Engineer: The target is the RNA polymerase subunit H/Rpb5 C-terminal domain-containing protein from unclassified Candidatus Micrarchaeota: MSEKNSEPTVHILVPKMEVASATDVEALCSKHGISIENLPRIRVTDHALIPIGPKVGDIIKVFRQSPTTGDESLYYRLVVE

The starting binder is an antibody Fv, numbered sequentially along each chain: VH: QVQLQQSGAELVKPGASVKLSCKASGYIFILFEIYWVKQRPGQGLEWIGEIEGLGGYSNFNEKFKSKATLTVDKSSSTAYMQLSSLTSEDSAVYYCTRQDDGHYWGQGTLVTVSA VL: DIQMTQSPASLSVSVGETVTITCRASENIYKNLAWYQQKQGKSPQLLVYAASKLADGVPSRFSGSGSGTQYSLKINSLQSEDFGSYYCQHEGFNILTFGGGTKLEIK

In silico complex, binder last:
Amino acid sequence: MSEKNSEPTVHILVPKMEVASATDVEALCSKHGISIENLPRIRVTDHALIPIGPKVGDIIKVFRQSPTTGDESLYYRLVVE
Amino acid sequence: QVQLQQSGAELVKPGASVKLSCKASGYIFILFEIYWVKQRPGQGLEWIGEIEGLGGYSNFNEKFKSKATLTVDKSSSTAYMQLSSLTSEDSAVYYCTRQDDGHYWGQGTLVTVSA
Amino acid sequence: DIQMTQSPASLSVSVGETVTITCRASENIYKNLAWYQQKQGKSPQLLVYAASKLADGVPSRFSGSGSGTQYSLKINSLQSEDFGSYYCQHEGFNILTFGGGTKLEIK
């Protein structure tokens, strides 16, 4: 089933994203035993970030469903120049 | 140092399936995505899909949605791509790549589909 | 989806000449553009990222420029090792979009 002619469905497939709260960042780092510097980067000018408008240094929370369970998975990106 | 080491060349018959591997090292695998790219001889680069190492979410170029299946094995830091129902159009070099603020590419795997 | 139109498709030039390859995006990509060189039998090698930033180890005769929808790769004083294929790529999250490529051949 295609939604190619509707307004939002012509764009690229971009997962749901939002700026992570301080609480989210702390939980992430504690849970995985990592620091912010371990995170994958995303450039502040990335096309996917246009609707969000984040600042350099923000951490982006990415929402994706697991293909095996259907549950959403969480993934993070550090915004850089 | 980030490295992506791909499996060796495959010679397969039409109608068969093949499973290609991409072993990652030099970074925390579960935090990143692996992308797969096709290049037919003398042709350009064509995106197939991507898979995240943490949740296993996959996103595909619609052209390849029924052709390719992506999986990961977190314990070995390895991404896999299975290509099904092979035809001569599937003869190509297949790359894995990590695309973030870096641009890291595997060495490619040649797949030749021959009767 | 964002489309990348690369030109020319091929170019026949002599060592020492200056070459310009262009890439047009279907919408503003905010300088999120990479250039690759690919030699026969090898994986793509990054030349330029963020439209104009030279990757480590890339000779200064290579330069990238552009903004909005129009981008260029320039090669000054072409060397024999510069022959091969060149691709632009939109540096987007979650999706890779490539230009059609430019084959650079010895005249």

What does the site look like?

Analyst: The target offers nonpolar patches around L13, P15, I34 and P40, strands carrying R41, R43, R64 and R77, and a polar stretch from Q65 to S73. VH initially covers P40 and brings glutamates to R64 and R77, while VL meets L13, P15 and R43. All structures and binding outcomes here are computed, not measured.

Engineer: Which way does VH F32V move binding?

Analyst: Sharply downward, in the prediction. F32, in CDR-H1, rests against target P40, and with valine no reliable complex emerges. The smaller side chain probably cannot replace the broad contact an aromatic ring makes with proline.

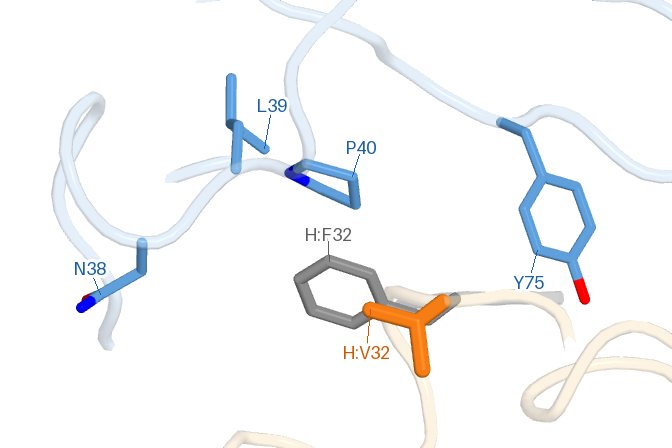
VH F32V near target N38, P40 and Y75, with the old side chain gray, the new one orange and target residues blue. In every panel, a dashed line is a polar contact in that particular model; the discussion ignores those that don't recur across predictions.

Engineer: Is VL Y30V good or bad for binding?

Analyst: Neither, as modelled. This CDR-L1 position trades tyrosine's contact with target I50 for valine's with T45, and VH E52 picks up target Y75. The ring seems dispensable. The starting design remains the running best.

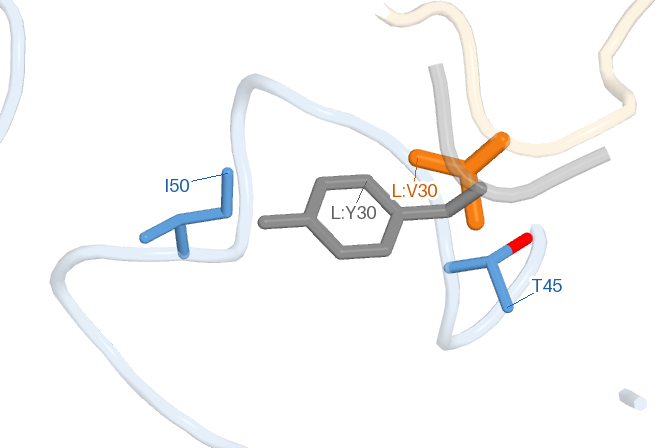
VL Y30V with target T45 and I50.

Engineer: What do VH L31Q and VL N28F do together?

Analyst: They are predicted to impair binding severely. VH L31 lies against target I34 and N38, while VL N28 only grazes target H47. The variant has no dependable pose. Putting a polar amide beside I34 could be costly, but so could the added ring, and the effects cannot be separated.

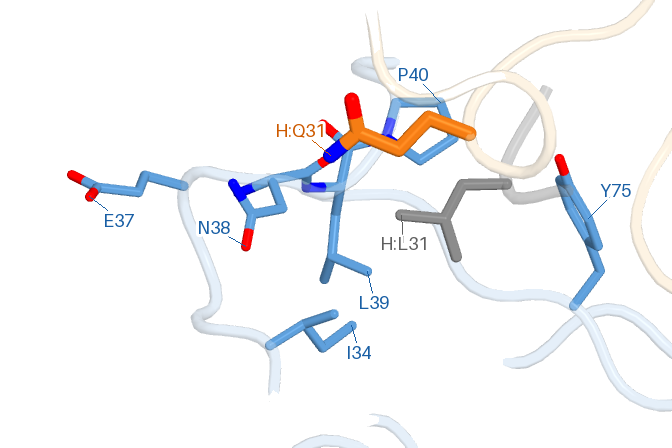
VH L31Q near target I34, N38 and L39, with the variant laid onto the earlier pose.

Engineer: Can VH F32P be considered beneficial?

Analyst: No, it is predicted to be highly detrimental. The aromatic contact with target P40 goes, and no convincing arrangement replaces it. Proline may also distort CDR-H1 by restricting its backbone.

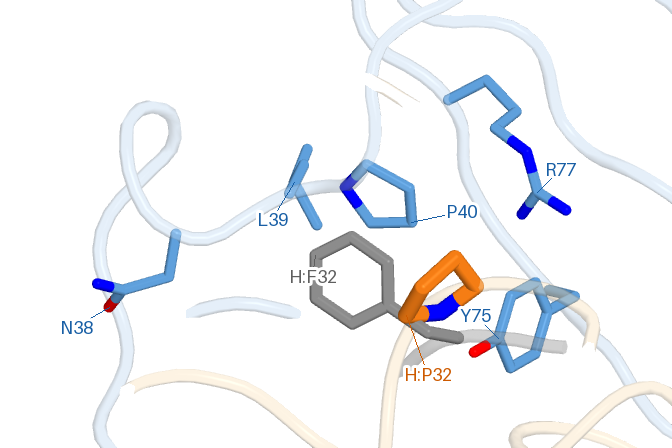
VH F32P near target N38, P40 and Y75, with the variant laid onto the earlier pose.

Engineer: In which direction does VH F32I take binding?

Analyst: Predicted binding deteriorates steeply, again without a trustworthy complex. Isoleucine is sizeable and hydrophobic, but branched. Together with valine and proline, it suggests that target P40 needs the reach or flat face of phenylalanine.

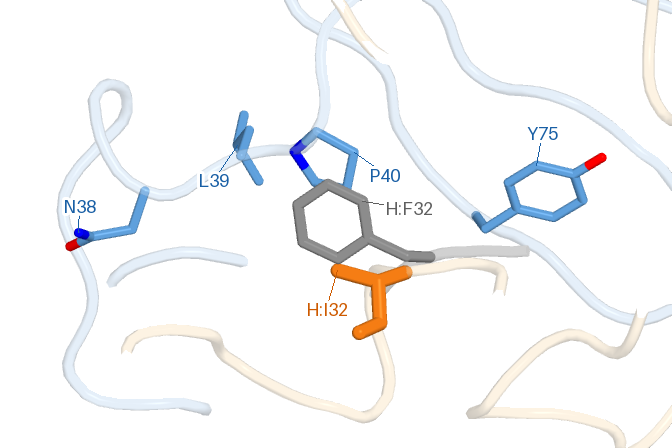
VH F32I near target N38, P40 and Y75.

Engineer: Good or bad: VL Y30A with VL F93M?

Analyst: Good, by prediction. A30 gives up target I50 and just brushes T45 and H47. In CDR-L3, M93 keeps phenylalanine's contacts with target M17, I42, A48, V62 and R77, losing P15 and adding Y75. VL A50 also meets target R43. Flexible methionine may fit this largely nonpolar patch well, though neither mutation can take sole credit. Both enter the running best.

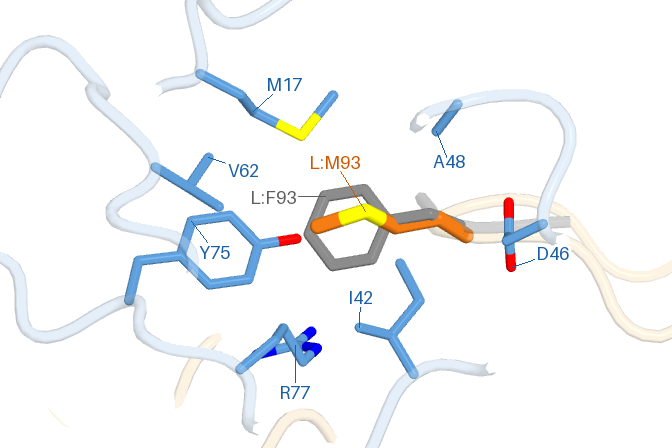
VL F93M among target M17, I42, A48, V62, Y75 and R77.

Engineer: What is the effect of VH L54H with VL N32R?

Analyst: They greatly weaken modelled binding. VH L54, in CDR-H2, sits against target E72 and L74, and VL N32 hydrogen-bonds to the backbone of target T45 beside D46. The new pose is too uncertain to read. Histidine may suit L74 poorly, or arginine may be too long to replace that hydrogen bond.

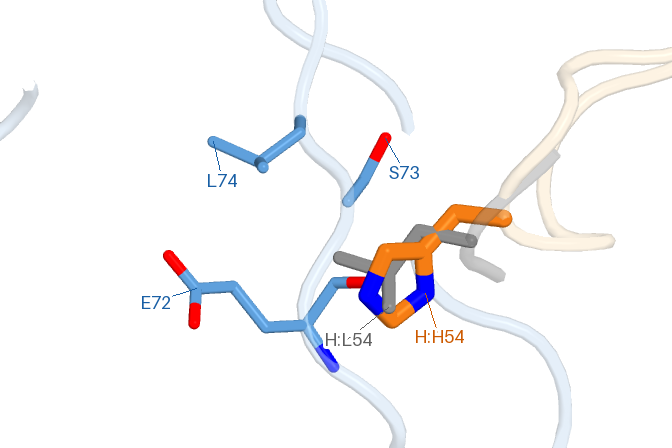
VH L54H near target E72, S73 and L74, with the variant laid onto the earlier pose.

Engineer: Does the pair VL N32S and VL G92R help?

Analyst: No, the predictions make it very harmful, with no reliable placement on the target. Serine may be too short for N32's bond to the target T45 backbone. Arginine introduces bulk where G92, in CDR-L3, merely skims target D46. Either could be responsible.

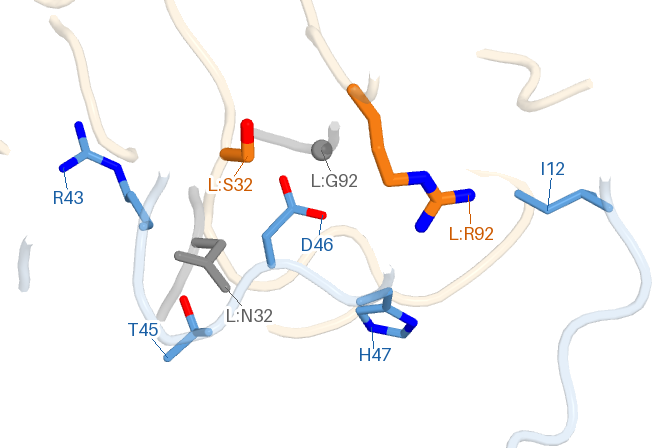
VL N32S and G92R near target R43, T45, D46 and H47.

Engineer: Where does binding go with VL G92N alone?

Analyst: Far down, as computed. Glycine hardly meets target D46, yet asparagine leaves no credible complex, so lost contacts explain little. Perhaps there is no room for a side chain, or the loop needs a backbone shape that favors glycine.

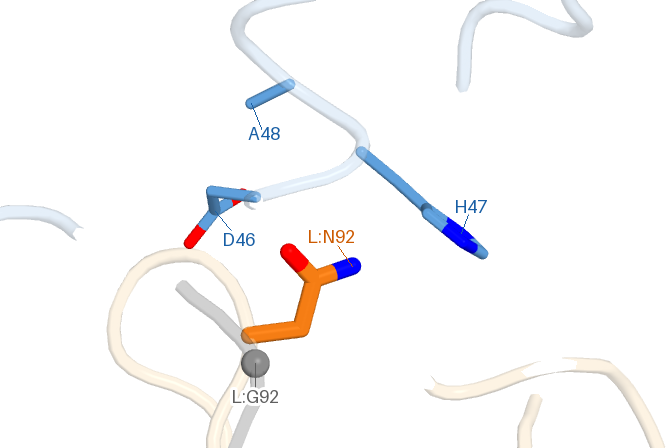
VL G92N near target D46, H47 and A48.

Engineer: Is VH E50S with VH L54E good or bad?

Analyst: Bad, according to the prediction. E50 loses its salt bridge to target R64, L54 loses target E72 and L74, and neither replacement holds a steady contact. VH E33 bridges to R64 instead, while VH I30 leaves target L74. Removing an acid near arginine and adding one near E72 are both plausible costs.

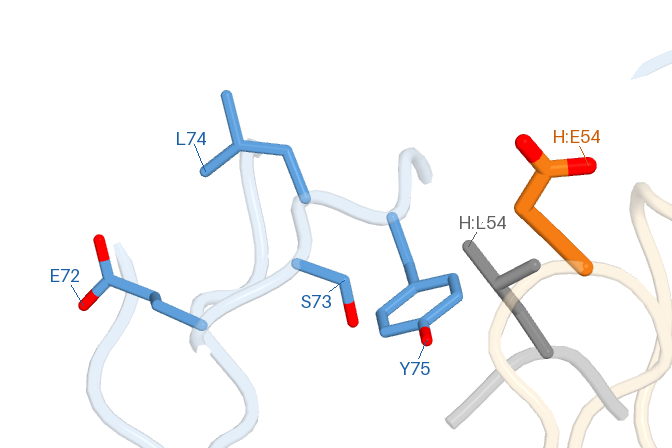
VH L54E near target E72, S73, L74 and Y75.

Engineer: What does VL G92L do?

Analyst: It impairs predicted binding drastically, and the pose beside target D46 becomes unreliable. Charged, polar and nonpolar replacements have now all appeared in much poorer designs, which points to space or backbone shape as the constraint.

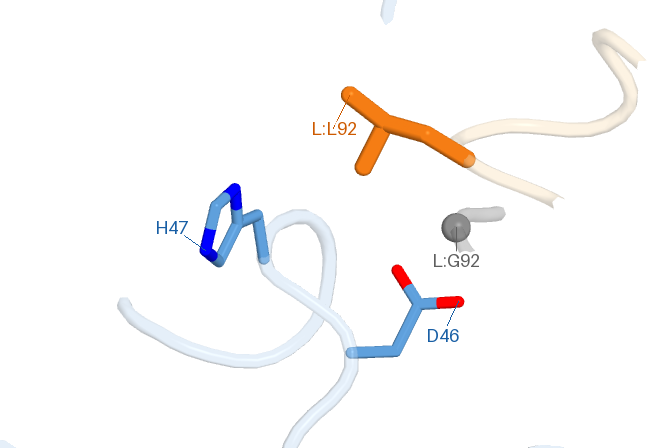
VL G92L near target D46 and H47.

Engineer: Is VH S58K beneficial?

Analyst: Yes, it is expected to be. Serine, in CDR-H2, only grazes target R64. Lysine forms a salt bridge with target D71, and the position makes backbone hydrogen bonds to S66, T69 and D71. The pose shifts, with VH E33 bridging to target R64 and releasing R77, and VH F32 reaching target N38. The charge pairing plausibly helps seat CDR-H2 along this polar stretch. K58 joins the running best.

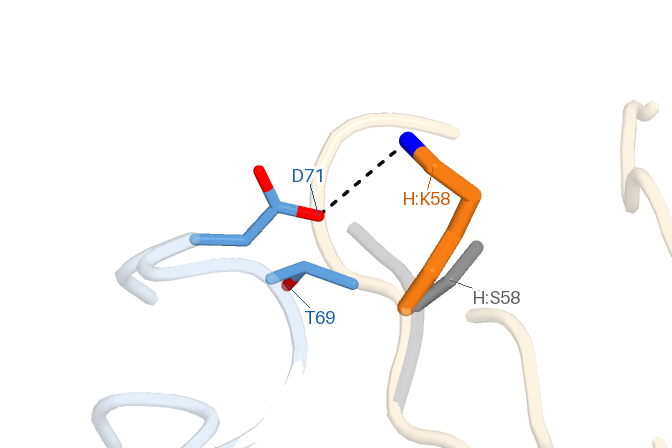
VH S58K with target T69 and D71, with the old binder laid onto the new pose.

Engineer: Which way does binding move with the reversion VL M93F?

Analyst: Neither way appreciably, in the model. Methionine here touches target M17, V62 and R77, whereas phenylalanine touches P15, M17, I42 and A48. VL I2 and I95 gain target L13, while VH F60 loses target T68. Either hydrophobic residue seems to serve, which cautions against crediting methionine for the earlier gain. M93 stays.

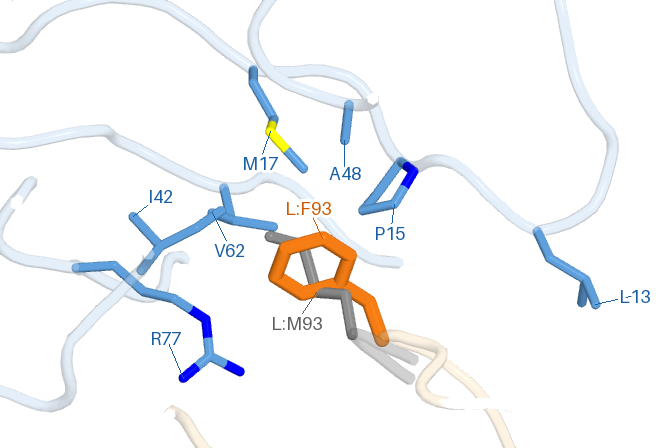
VL M93F among target P15, M17, I42, A48, V62 and R77.

Engineer: Good or bad for binding: VH E52L?

Analyst: Very bad, as predicted. This CDR-H2 glutamate forms a salt bridge with target R64 and a hydrogen bond with S73. Leucine can make neither and leans on target Y75 instead. VH Y57 also loses target Q65 and S66. Polar contacts appear elsewhere, including VH E33 with target R77, but apparently cannot compensate.

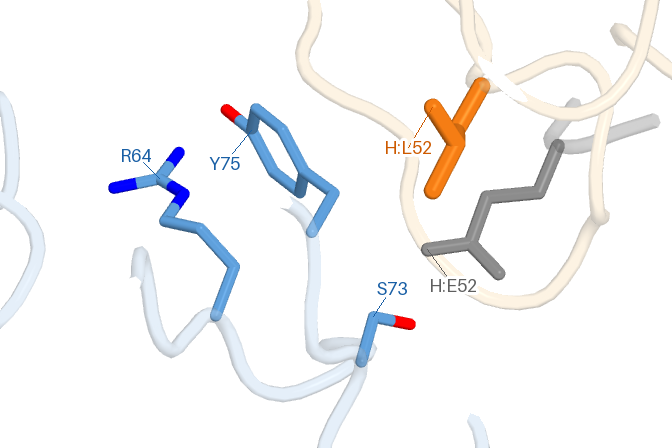
VH E52L with target R64, S73 and Y75.

Engineer: What happens with VH Y57R and VH K58L?

Analyst: Modelled binding suffers heavily. Y57 lies across target R64 to S66 and D71 to S73, whereas arginine just brushes Q65. L58 lacks lysine's salt bridge and hydrogen bonds, only skimming target R64. The pose shifts, and VH N59 loses target S66. The hold on this stretch seems to come apart, though each mutation's share is unknown.

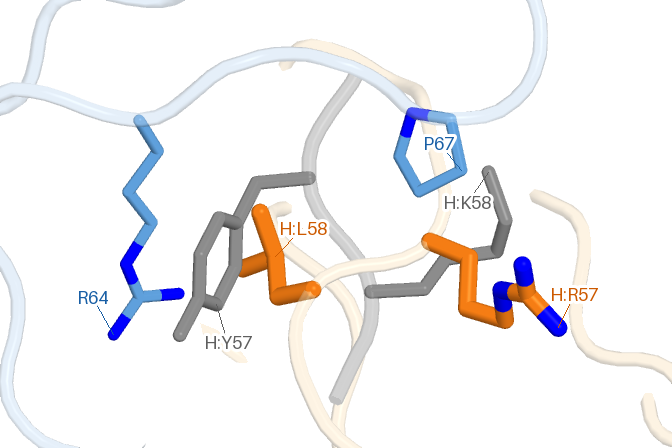
VH Y57R and K58L near target R64 and P67, with the old binder laid onto the new pose.

Engineer: Can VH E33D be regarded as beneficial?

Analyst: Yes, a benefit is predicted. The shorter CDR-H1 acid keeps the salt bridge to target R64 but leaves Y75. VH D100, in CDR-H3, now hydrogen-bonds to target Y75 and, through its backbone, to R77. VH L31 gains target L39, although VH E50 loses its R64 bridge and VH F32 leaves target N38. Shortening the side chain may make room for D100. D33 is carried into the running best.

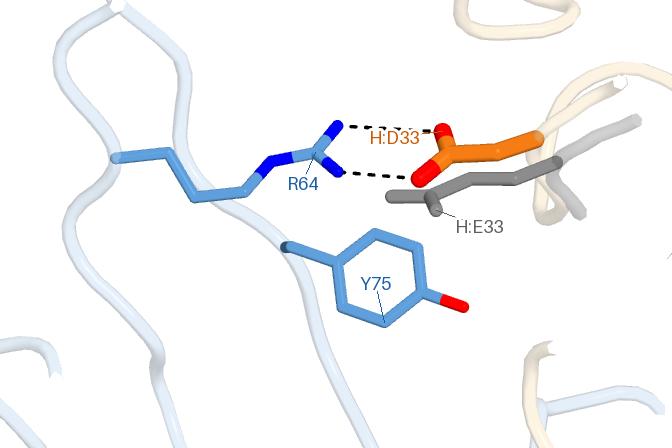
VH E33D with target R64 and Y75.

Engineer: In which direction does VH G56K send binding?

Analyst: Downward, in the prediction. Glycine, in CDR-H2, lightly touches target D71. Lysine grazes target S66 and D71 to S73 without forming a salt bridge. The pose shifts, and neighboring VH Y57 loses target D71, E72 and S73. The added bulk probably displaces the tyrosine, so nearby acids do not guarantee that a lysine will help.

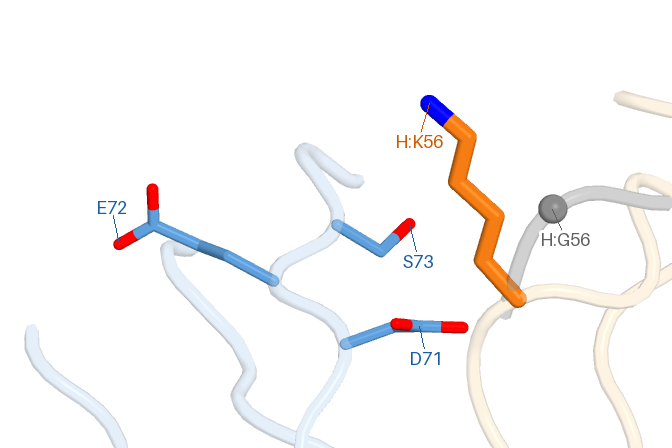
VH G56K near target D71, E72 and S73.

Engineer: Which design is best overall?

Analyst: The one combining VH E33D and S58K with VL Y30A and F93M. It is predicted to bind far better than the start, with a confidently modelled interface. Its sequence is: VH: QVQLQQSGAELVKPGASVKLSCKASGYIFILFDIYWVKQRPGQGLEWIGEIEGLGGYKNFNEKFKSKATLTVDKSSSTAYMQLSSLTSEDSAVYYCTRQDDGHYWGQGTLVTVSA VL: DIQMTQSPASLSVSVGETVTITCRASENIAKNLAWYQQKQGKSPQLLVYAASKLADGVPSRFSGSGSGTQYSLKINSLQSEDFGSYYCQHEGMNILTFGGGTKLEIK

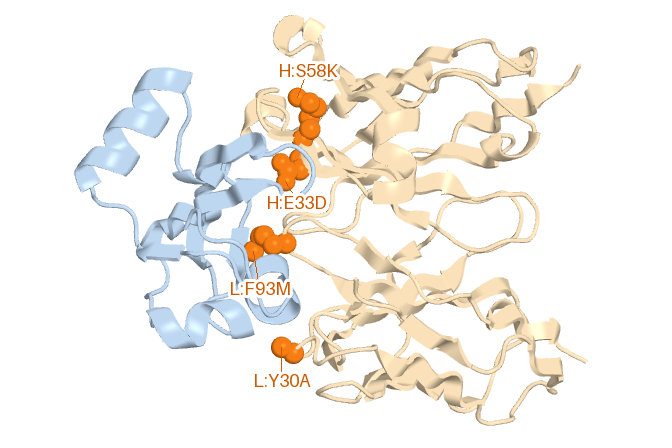
The whole final complex, with the target pale blue, the binder pale orange and side chains that differ from the start as orange spheres.

Engineer: What does this target want from a binder?

Analyst: The predictions favor acids facing target R64, namely aspartate at VH 33 and glutamate at VH 52, along with lysine at VH 58 to pair with target D71. They favor phenylalanine at VH 32 against target P40, and either methionine or phenylalanine at VL 93 near target P15. VL 30 can be small.

The final model also rests on VH L31 against target I34, VH Y57 along the polar stretch, VH D100 at target Y75 and VH D101 at target R41, though no mutation isolates their contributions.

The predictions argue against aliphatic replacements for VH F32, leucine in place of VH E52, and side chains at VL G92 or lysine at VH G56. Those glycines hardly touch the target, yet appear to leave the space or flexibility their loops need.